Redesigning a minibinder for an Hsp90 ATPase activator homologue

The target is the Activator of Hsp90 ATPase homologue 1/2-like C-terminal domain-containing protein from Actinomycetes.

Target sequence: MDTSLSYTFTVEQTPEQAFAAITDVRAWWSGTITGPTDELGAVFSYTVPDIHWSEFRITELEPGRRVAWLVTDSWLSFPADKEEWTGTTVVFDITERDGSTEVRFTHEGLYPQAECYQVCSRAWGEYVTGSLRTLIAAGAGRPNSFEGPEALAAAQTGAAFS

Starting minibinder: QSLRERLREEAERLKDKVAAKLRAMGVDPDRVGFGYYEDPKAEMYAEVIRRVRFLLFLLKKPDADLEAIRARLEEAKREYEEVKNQ

Predicted starting complex, target first:
Amino acid sequence: MDTSLSYTFTVEQTPEQAFAAITDVRAWWSGTITGPTDELGAVFSYTVPDIHWSEFRITELEPGRRVAWLVTDSWLSFPADKEEWTGTTVVFDITERDGSTEVRFTHEGLYPQAECYQVCSRAWGEYVTGSLRTLIAAGAGRPNSFEGPEALAAAQTGAAFS
Amino acid sequence: QSLRERLREEAERLKDKVAAKLRAMGVDPDRVGFGYYEDPKAEMYAEVIRRVRFLLFLLKKPDADLEAIRARLEEAKREYEEVKNQ
């Protein structure tokens, strides 16, 4: 039995700073996200034109400790099961350890046998351990943007996840 | 017939046409994703069918922006005709 996709990193900032960055999803994942990302029960969506649509409900929002999103709807162009993410849960757990802060990202229900796994795991790795970590540690992330023909072409090749 | 239903029918017809082209080229239209095909024509049809399938998904949502979907579907039809005539 395989385990869900997970990434862990440590920063010198506080749990509250990590929490604030995580909930500022436009700052590290995508500038095109619509809907509130920092309110319990809020619904937001992520779109890569022609490639990926995902909709999330914020189901847990515990300041400085935990954020969870239920994937309420999803469509990815490249797996045979276009709705592979639907019903899965994205979780951030924040733990203070010896004056540092550990962030554990888990996409519960996304297993190595999923058809999207290689693409999705690489994209999550780069956004979580790259963009989000840098947003917390240095104050700026590297979210994607899908405006204009060049951005769309990059999304169709999967480069935008990198 | 509503605008939504007309767009769905037009998108389904375009999807079927592109799928037939892909099958004739040895490409399984149900497995088209991020794949890159060495044949540029196959790659162009793959782009069209990805868009059409995405638009069909968006048409299911109650808050679909029908005018935006119409514009993108017309673009996909033009791209299909350009590839077909190459």
């Amino acid at each position: 039995m395989d385990t869900s996709l997970s990434y862990t990193f440590t920063v010198e900032q506080t749990p509250e700073q990590a929490f604030a960055a995580i909930t500022d999803v436009r700052a590290w994942w995508s500038g095109t996200i619509t809907g509130p990302t920092d309110e319990l029960g809020a619904v937001f969506s992520y779109t890569v034109p022609d490639i990926h649509w995902s909709e999330f409900r914020i189901t847990e929002l515990e300041p400085g400790r935990r954020v969870a999103w239920l994937v309420t709807d999803s469509w990815l162009s490249f797996p045979a099961d276009k709705e592979e993410w639907t019903g899965t849960t994205v979780v951030f757990d924040i733990t203070e350890r010896d004056g540092s802060t550990e962030v554990r990202f888990t996409h519960e229900g996304l297993y190595p046998q999923a058809e999207c796994y290689q693409v999705c795991s690489r994209a999550w790795g780069e956004y979580v351990t790259g963009s989000l970590r840098t947003l917390i540690a240095a104050g700026a992330g590297r979210p994607n943007s899908f405006e204009g023909p060049e951005a769309l072409a990059a999304a169709q090749t999967g480069a935008a996840f990198s | 017939q509503s605008l939504r239903e007309r767009l769905r029918e037009e998108a389904e017809r375009l999807k079927d046409k592109v799928a037939a082209k892909l099958r004739a080229m040895g490409v399984d239209p149900d497995r088209v994703g991020f794949g890159y095909y060495e044949d540029p024509k196959a790659e162009m049809y793959a782009e069209v069918i990805r868009r059409v399938r995405f638009l069909l998904f968006l048409l299911k949502k109650p808050d679909a922006d029908l005018e935006a979907i119409r514009a993108r579907l017309e673009e996909a039809k033009r791209e299909y005709e350009e590839v077909k005539n190459q």

Every structure and binding outcome here is computed rather than measured.

Q: The first round replaces the binder's Arg51, a helix 2 residue that packs against the target's Asp50 and forms a salt bridge with it. What does Arg51 to Lys do?

A: Predicted affinity falls sharply, and the model finds no reliable bound position. Lysine keeps the charge, so this design may depend on arginine's longer reach or broader hydrogen bonding. The starting design remains the incumbent, the best so far.

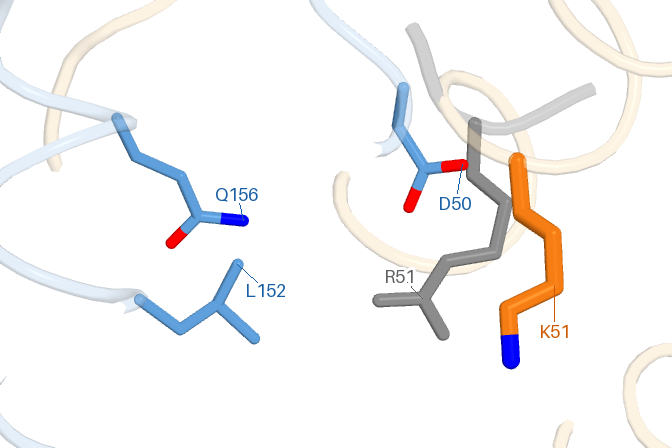
Arg51 to Lys near the target's Asp50, Leu152 and Gln156, with the old side chain gray, the new one orange and target residues blue. Only one of the repeated predictions is pictured each time, with dashes for its possible hydrogen bonds; the discussion ignores those that don't recur across predictions.

Q: What about Glu47 to Lys, Arg53 to Glu, Phe54 to Ile and Arg72 to Lys together? On the target, Glu47 grazes Gln156, Arg53 rests on Trp75 near Lys82, and Phe54 covers Pro49, Asp50 and Trp75. Arg72, on helix 3, forms another salt bridge to Asp50.

A: Computed binding goes far down, with no convincing complex. Losing the aromatic ring could matter, but the four replacements cannot be separated.

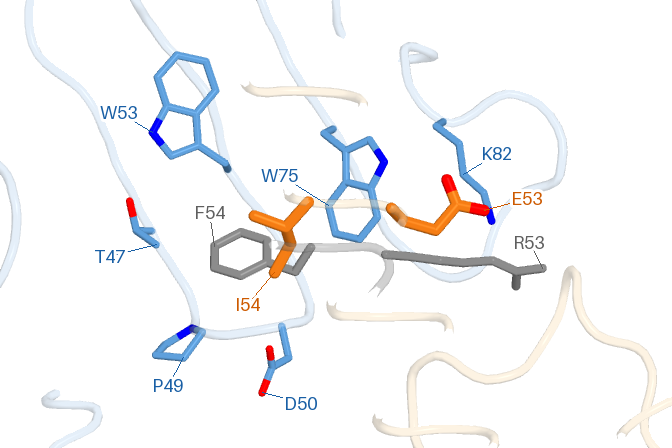
Phe54 to Ile and Arg53 to Glu beside the target's Pro49, Asp50, Trp53, Trp75 and Lys82.

Q: How does Arg53 to Glu fare alone? This helix 2 arginine packs on the target's Trp75 and holds a positive charge near its Lys82.

A: Predicted affinity rises, making this the incumbent. Glu53 only brushes those two residues, while the binder's Phe57 gains contact with the target's Ser74. Relief from charge repulsion probably outweighs the lost packing.

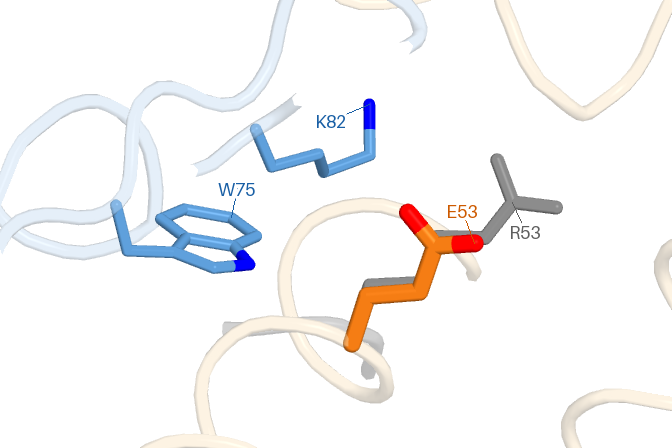
Arg53 to Glu with the target's Trp75 and Lys82.

Q: With Glu53 in light contact with the target's Trp75 and Lys82, what follows from Glu53 to Lys?

A: The replacement is predicted to impair binding, and Glu53 stays. Lys53 packs on Trp75, but the binder's Phe57 loses the target's Ser74. As with arginine, a positive charge seems unwelcome near Lys82.

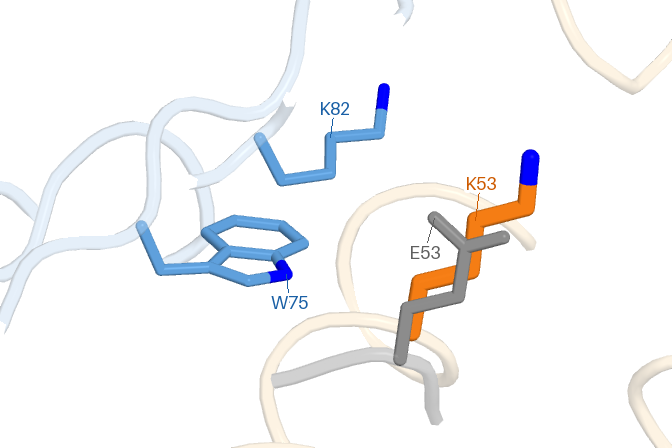
Glu53 to Lys with the target's Trp75 and Lys82.

Q: Arg51 and Arg72 both pair with the target's Asp50, and Glu53 skims its Trp75 and Lys82. What happens with Arg51 to Thr, Glu53 to His and Arg72 to Ile?

A: Predicted affinity is much lower. His53 packs on Lys82, but Thr51 hardly reaches Asp50 and Ile72 has no stable partner. The binder's Phe54 also loses Asp50. Removing both positive charges from one aspartate is a plausible cause, though untested on its own.

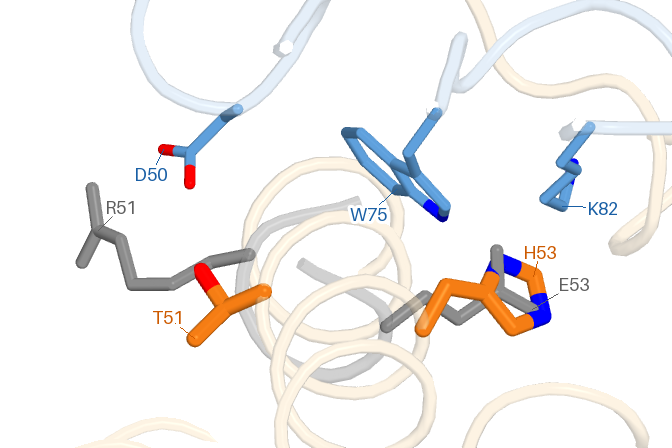
Glu53 to His and Arg51 to Thr with the target's Asp50, Trp75 and Lys82.

Q: The next round combines Asp30 to Ala, Glu53 to Gln and Arg72 to Met. The loop residue Asp30 grazes the target's Phe78, Pro79, Ala80 and Lys82, Glu53 brushes Trp75 and Lys82, and Arg72 pairs with Asp50. What is the result?

A: The design is less likely to bind, by the model. Ala30 makes a backbone hydrogen bond to Lys82, and Gln53 keeps glutamate's light contacts. Both Met72 and the binder's Phe54 lose Asp50, which may explain the decline.

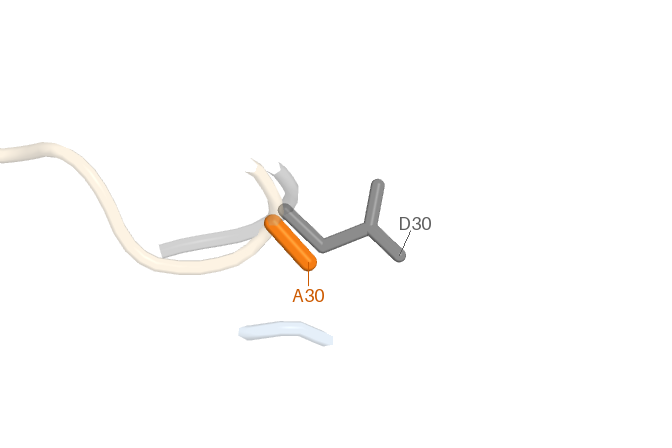
Asp30 to Ala, with no target residue close enough to draw.

Q: What comes of Phe54 to Ile, Lys61 to Val and Arg72 to Gln? Phe54 lies against the target's Pro49, Asp50, Trp53 and Trp75. Lys61, in a loop, touches Trp53 and pairs with Asp73, while Arg72 pairs with Asp50.

A: Computed binding goes down steeply, and the binder cannot be placed with confidence. Giving up an aromatic ring and two salt bridges at once probably removes too much support.

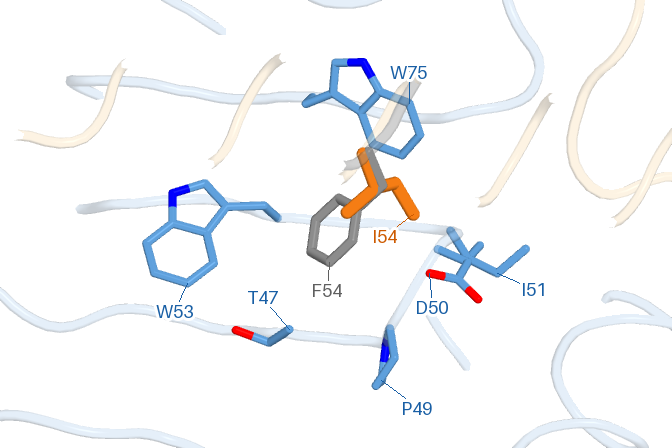
Phe54 to Ile, laid onto the earlier design's pose, near the target's Pro49, Asp50, Trp53 and Trp75.

Q: Arg23 on helix 1 and Glu47 on helix 2 have no lasting target contacts, and Glu53 lightly touches the target's Trp75 and Lys82. How do Arg23 to Glu, Glu47 to Ala and Glu53 to Gln perform?

A: Together they are predicted to improve binding, and all three enter the incumbent. Glu23 and Ala47 still have no steady partners, while Gln53 adds a faint contact with the target's Ser77. The contacts do not explain the gain, but position 53 apparently needs no negative charge.

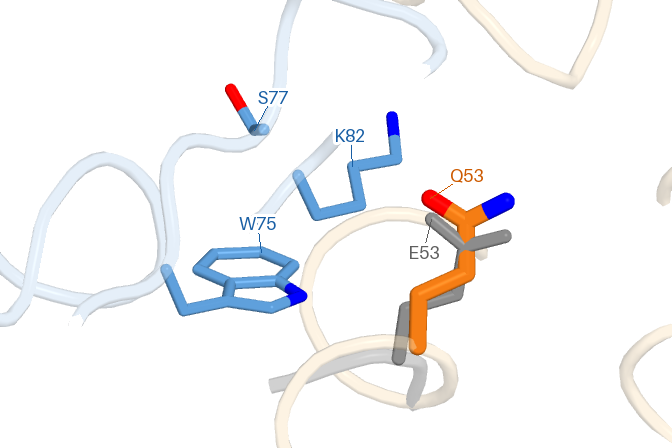
Glu53 to Gln with the target's Trp75, Ser77 and Lys82.

Q: What do Tyr36 to Phe, Arg50 to Tyr and Arg72 to Met bring? The loop residue Tyr36 grazes the target's Gln156, Arg50 on helix 2 packs on Ser77, and Arg72 pairs with Asp50.

A: A large fall in predicted affinity, with no trustworthy pose. Two positive charges disappear beside a polar part of the target, which may be costly, although no single replacement can be blamed.

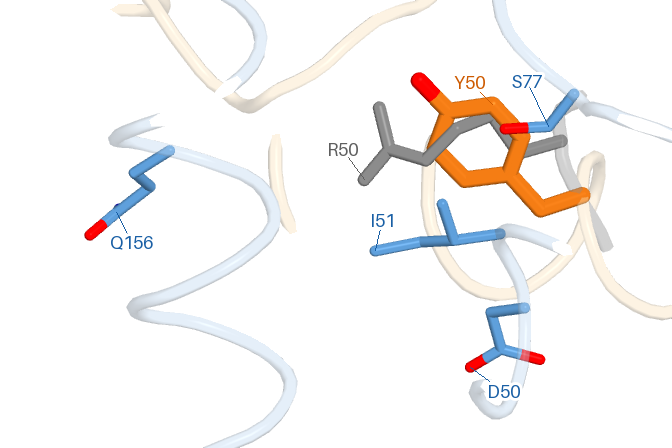
Arg50 to Tyr near the target's Asp50, Ile51, Ser77 and Gln156.

Q: From a binder loop, Arg31 packs on the target's Ala80 and forms a salt bridge with Glu115. What does Arg31 to Leu change?

A: The design is far less likely to bind, by the model. Leu31 still packs on Ala80 but cannot pair with Glu115, suggesting that the charge is the valuable part of this arginine.

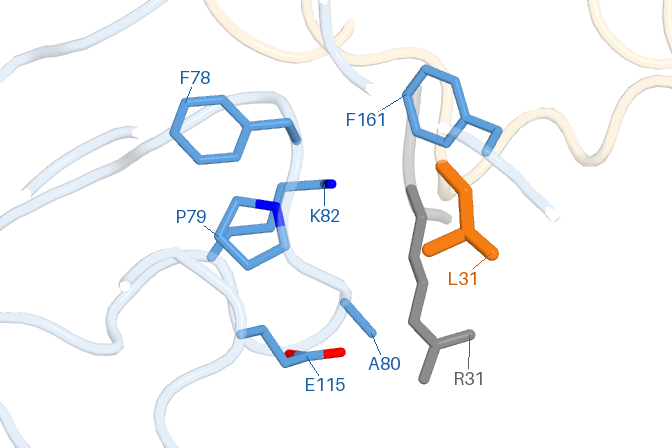
Arg31 to Leu near the target's Ala80, Lys82 and Glu115.

Q: This round makes Gln53 to Phe, Phe54 to Leu and Phe57 to Lys, all on helix 2. Gln53 skims the target's Trp75, Ser77 and Lys82. Phe54 packs on Trp53 and Trp75, and Phe57 on both tryptophans plus Asp73, Ser74 and Glu83. How does it go?

A: Predicted affinity is far lower, and no dependable complex emerges. The tryptophans probably favor the two original rings, and a new ring at 53 does not rescue the combination.

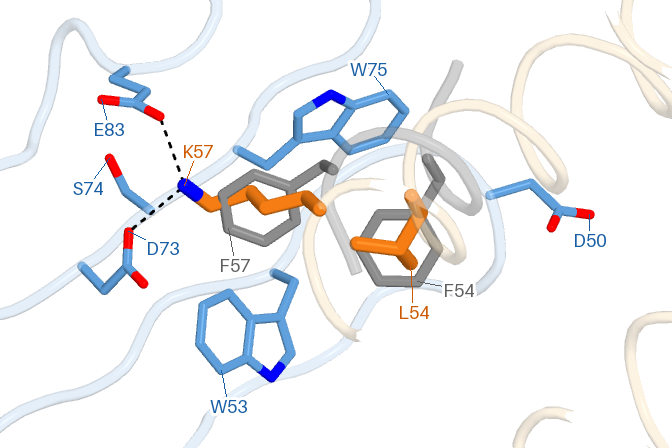
Phe57 to Lys and Phe54 to Leu near the target's Trp53, Asp73, Trp75 and Glu83.

Q: Arg31 still rests on the target's Ala80 and pairs with its Glu115. What about Arg31 to Glu?

A: Computed binding goes down. Glu31 loses the salt bridge and scarcely touches Ala80, again pointing to a need for positive charge. Elsewhere, the binder's Leu58 gains packing on the target's Trp53, and its Lys61 pairs with the target's Glu55. These additions may be why the loss is smaller than with leucine.

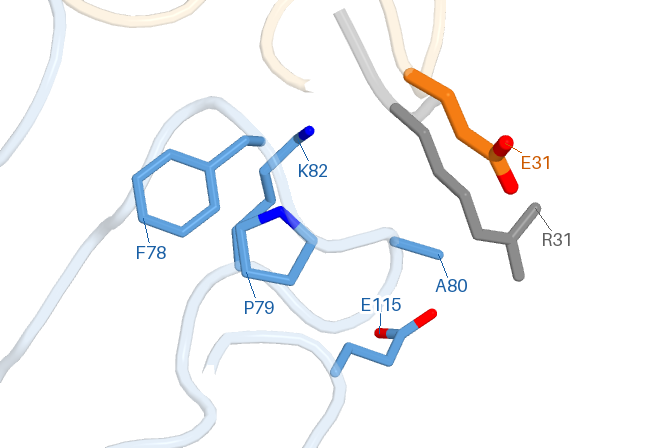
Arg31 to Glu near the target's Ala80, Lys82 and Glu115.

Q: What is the effect of Val32 to Asn, Phe34 to Trp, Arg51 to His and Phe54 to Ile? In the loop, Val32 brushes the target's Ser77 and Phe78, and Phe34 sits against Ile51, Phe78, Val119 and Phe161. Arg51 pairs with Asp50, and Phe54 contacts Trp53 and Trp75.

A: The set is predicted to impair binding severely, leaving the pose uncertain. Tryptophan may be too bulky for the hydrophobic patch around Phe34, but the other replacements could equally be responsible.

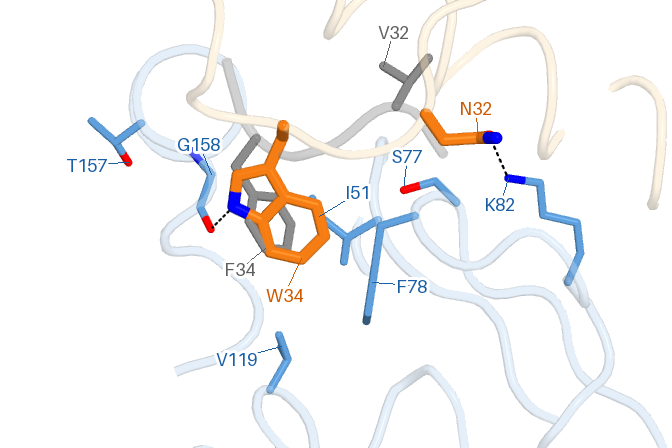
Phe34 to Trp and Val32 to Asn near the target's Ile51, Ser77, Phe78 and Val119.

Q: Phe57 spans the target's Trp53, Asp73, Ser74, Trp75 and Glu83. What happens with Phe57 to Ile alone?

A: Predicted affinity falls a long way. Ile57 keeps only the two tryptophans, and the binder's Phe54 trades the target's Trp53 for Thr47 and Pro49. A hydrophobic side chain seems insufficient here without the breadth of a flat ring.

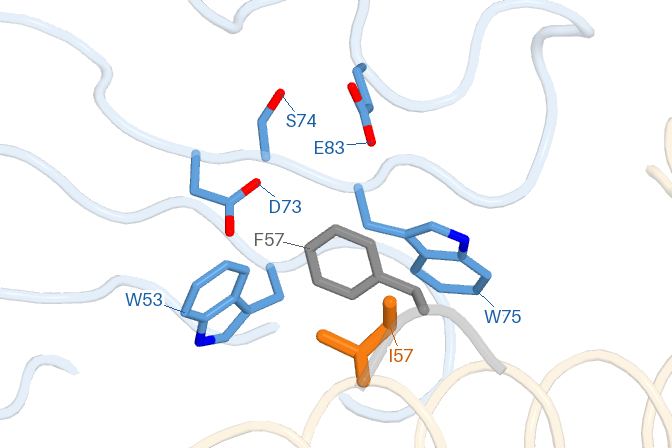
Phe57 to Ile with the target's Trp53, Asp73, Ser74, Trp75 and Glu83.

Q: How do Tyr36 to Ile, Lys41 to Glu, Val48 to Ile and Arg51 to Lys fare? Tyr36 grazes the target's Gln156, Lys41 and Val48 on helix 2 lack steady target contacts, and Arg51 packs and pairs with Asp50.

A: Predicted affinity is higher, and this becomes the incumbent. Ile36, Glu41 and Ile48 make no stable contact, and Lys51 packs on Asp50 without the salt bridge, so the contacts leave the gain unexplained. Arg51 to Lys alone was very costly in the starting design, so its effect seems to depend on the surrounding sequence.

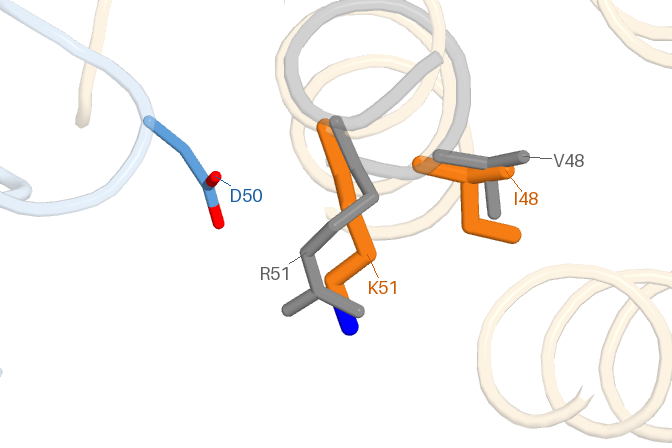
Arg51 to Lys and Val48 to Ile with the target's Asp50.

Q: What follows from Arg31 to Gln, Gly35 to Asp, Lys51 to Phe and Phe54 to Leu? Arg31 touches the target's Ala80 and pairs with Glu115, and the loop's Gly35 skims Gln156 and Thr157. Lys51 rests on Asp50, and Phe54 on Trp53 and Trp75.

A: Computed binding goes down heavily, with no credible bound arrangement. Losing Arg31 fits the earlier single replacements there, though the other three may contribute.

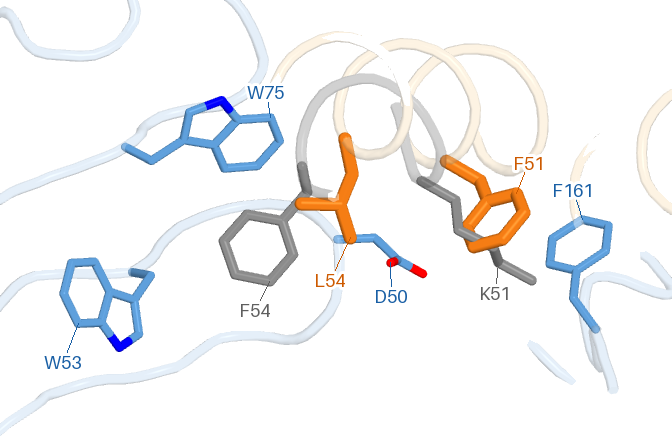
Phe54 to Leu and Lys51 to Phe near the target's Asp50, Trp53 and Trp75.

Q: Asp30 makes a backbone hydrogen bond to the target's Lys82. Phe34 packs on Ile51, Phe78, Gln156 and Gly158, and Phe57 on Trp53, Asp73, Trp75 and Glu83. What do Asp30 to Phe, Phe34 to Met and Phe57 to Arg do?

A: By the model, the design is much less likely to bind, and its placement is unreliable. Swapping rigid rings for flexible chains may loosen two patches at once.

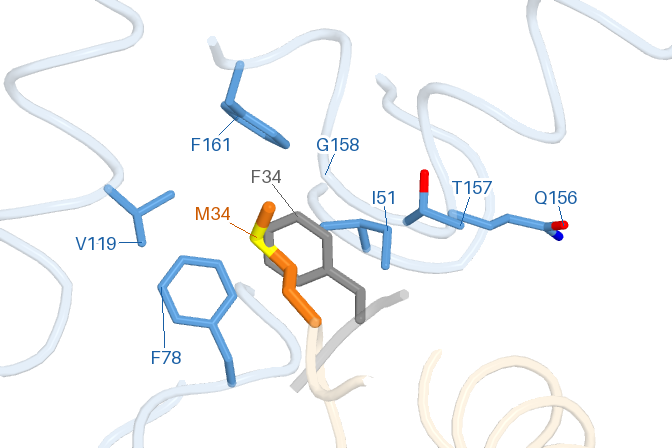
Phe34 to Met near the target's Ile51, Phe78, Val119, Gln156 and Gly158.

Q: And Phe57 to Thr, where the ring covers the target's Trp53, Asp73, Trp75 and Glu83?

A: Predicted affinity is much lower. Thr57 touches both tryptophans and hydrogen bonds to Trp53, but loses Asp73 and Glu83. The binder's Lys60 also loses its salt bridge to Glu83. As with isoleucine, the smaller side chain probably covers too little surface.

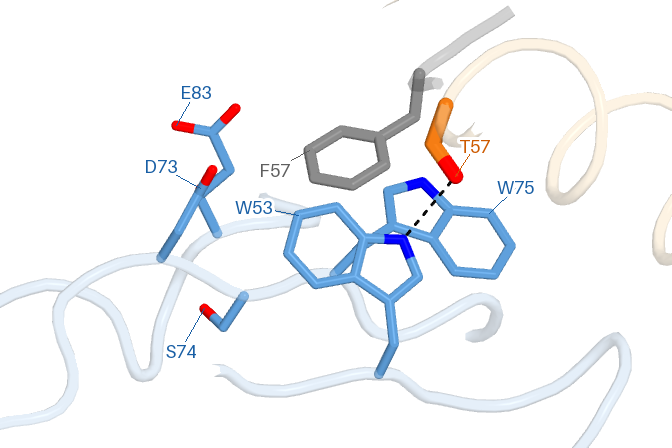
Phe57 to Thr with the target's Trp53, Asp73, Ser74, Trp75 and Glu83.

The best design overall comes from round 15. It carries Arg23 to Glu, Tyr36 to Ile, Lys41 to Glu, Glu47 to Ala, Val48 to Ile, Arg51 to Lys and Arg53 to Gln. Its interface is confidently modelled, and its predicted affinity is far higher than at the start.

Final minibinder: QSLRERLREEAERLKDKVAAKLEAMGVDPDRVGFGIYEDPEAEMYAAIIRKVQFLLFLLKKPDADLEAIRARLEEAKREYEEVKNQ

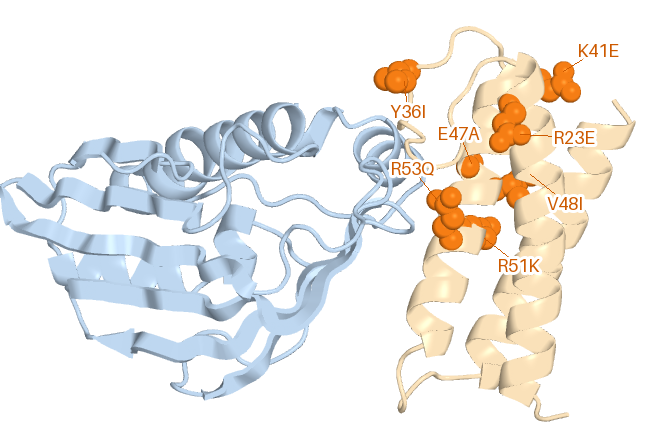
The final complex, with the target pale blue, the binder pale orange and side chains that differ from the start as orange spheres.

The predictions favor aromatic rings supported by well-placed positive charges. Single replacements make the clearest case for the binder's Phe57, across the target's Trp53 and Trp75, and Arg31, opposite its Glu115. Phe54 on the same tryptophans, Phe34 against the target's Ile51 and Phe78, and Arg72 at its Asp50 also look worth keeping, though they were only replaced in combinations.

In the final model, the binder's Lys60 and Lys61 pair with the target's Glu83 and Asp73. Position 51 favors a long, positive side chain beside the target's Asp50, with lysine's suitability depending on context. Position 53 does well with glutamate or glutamine. The predictions argue against shrinking Phe57, removing the positive charge at 31, or placing one at 53 next to the target's Lys82.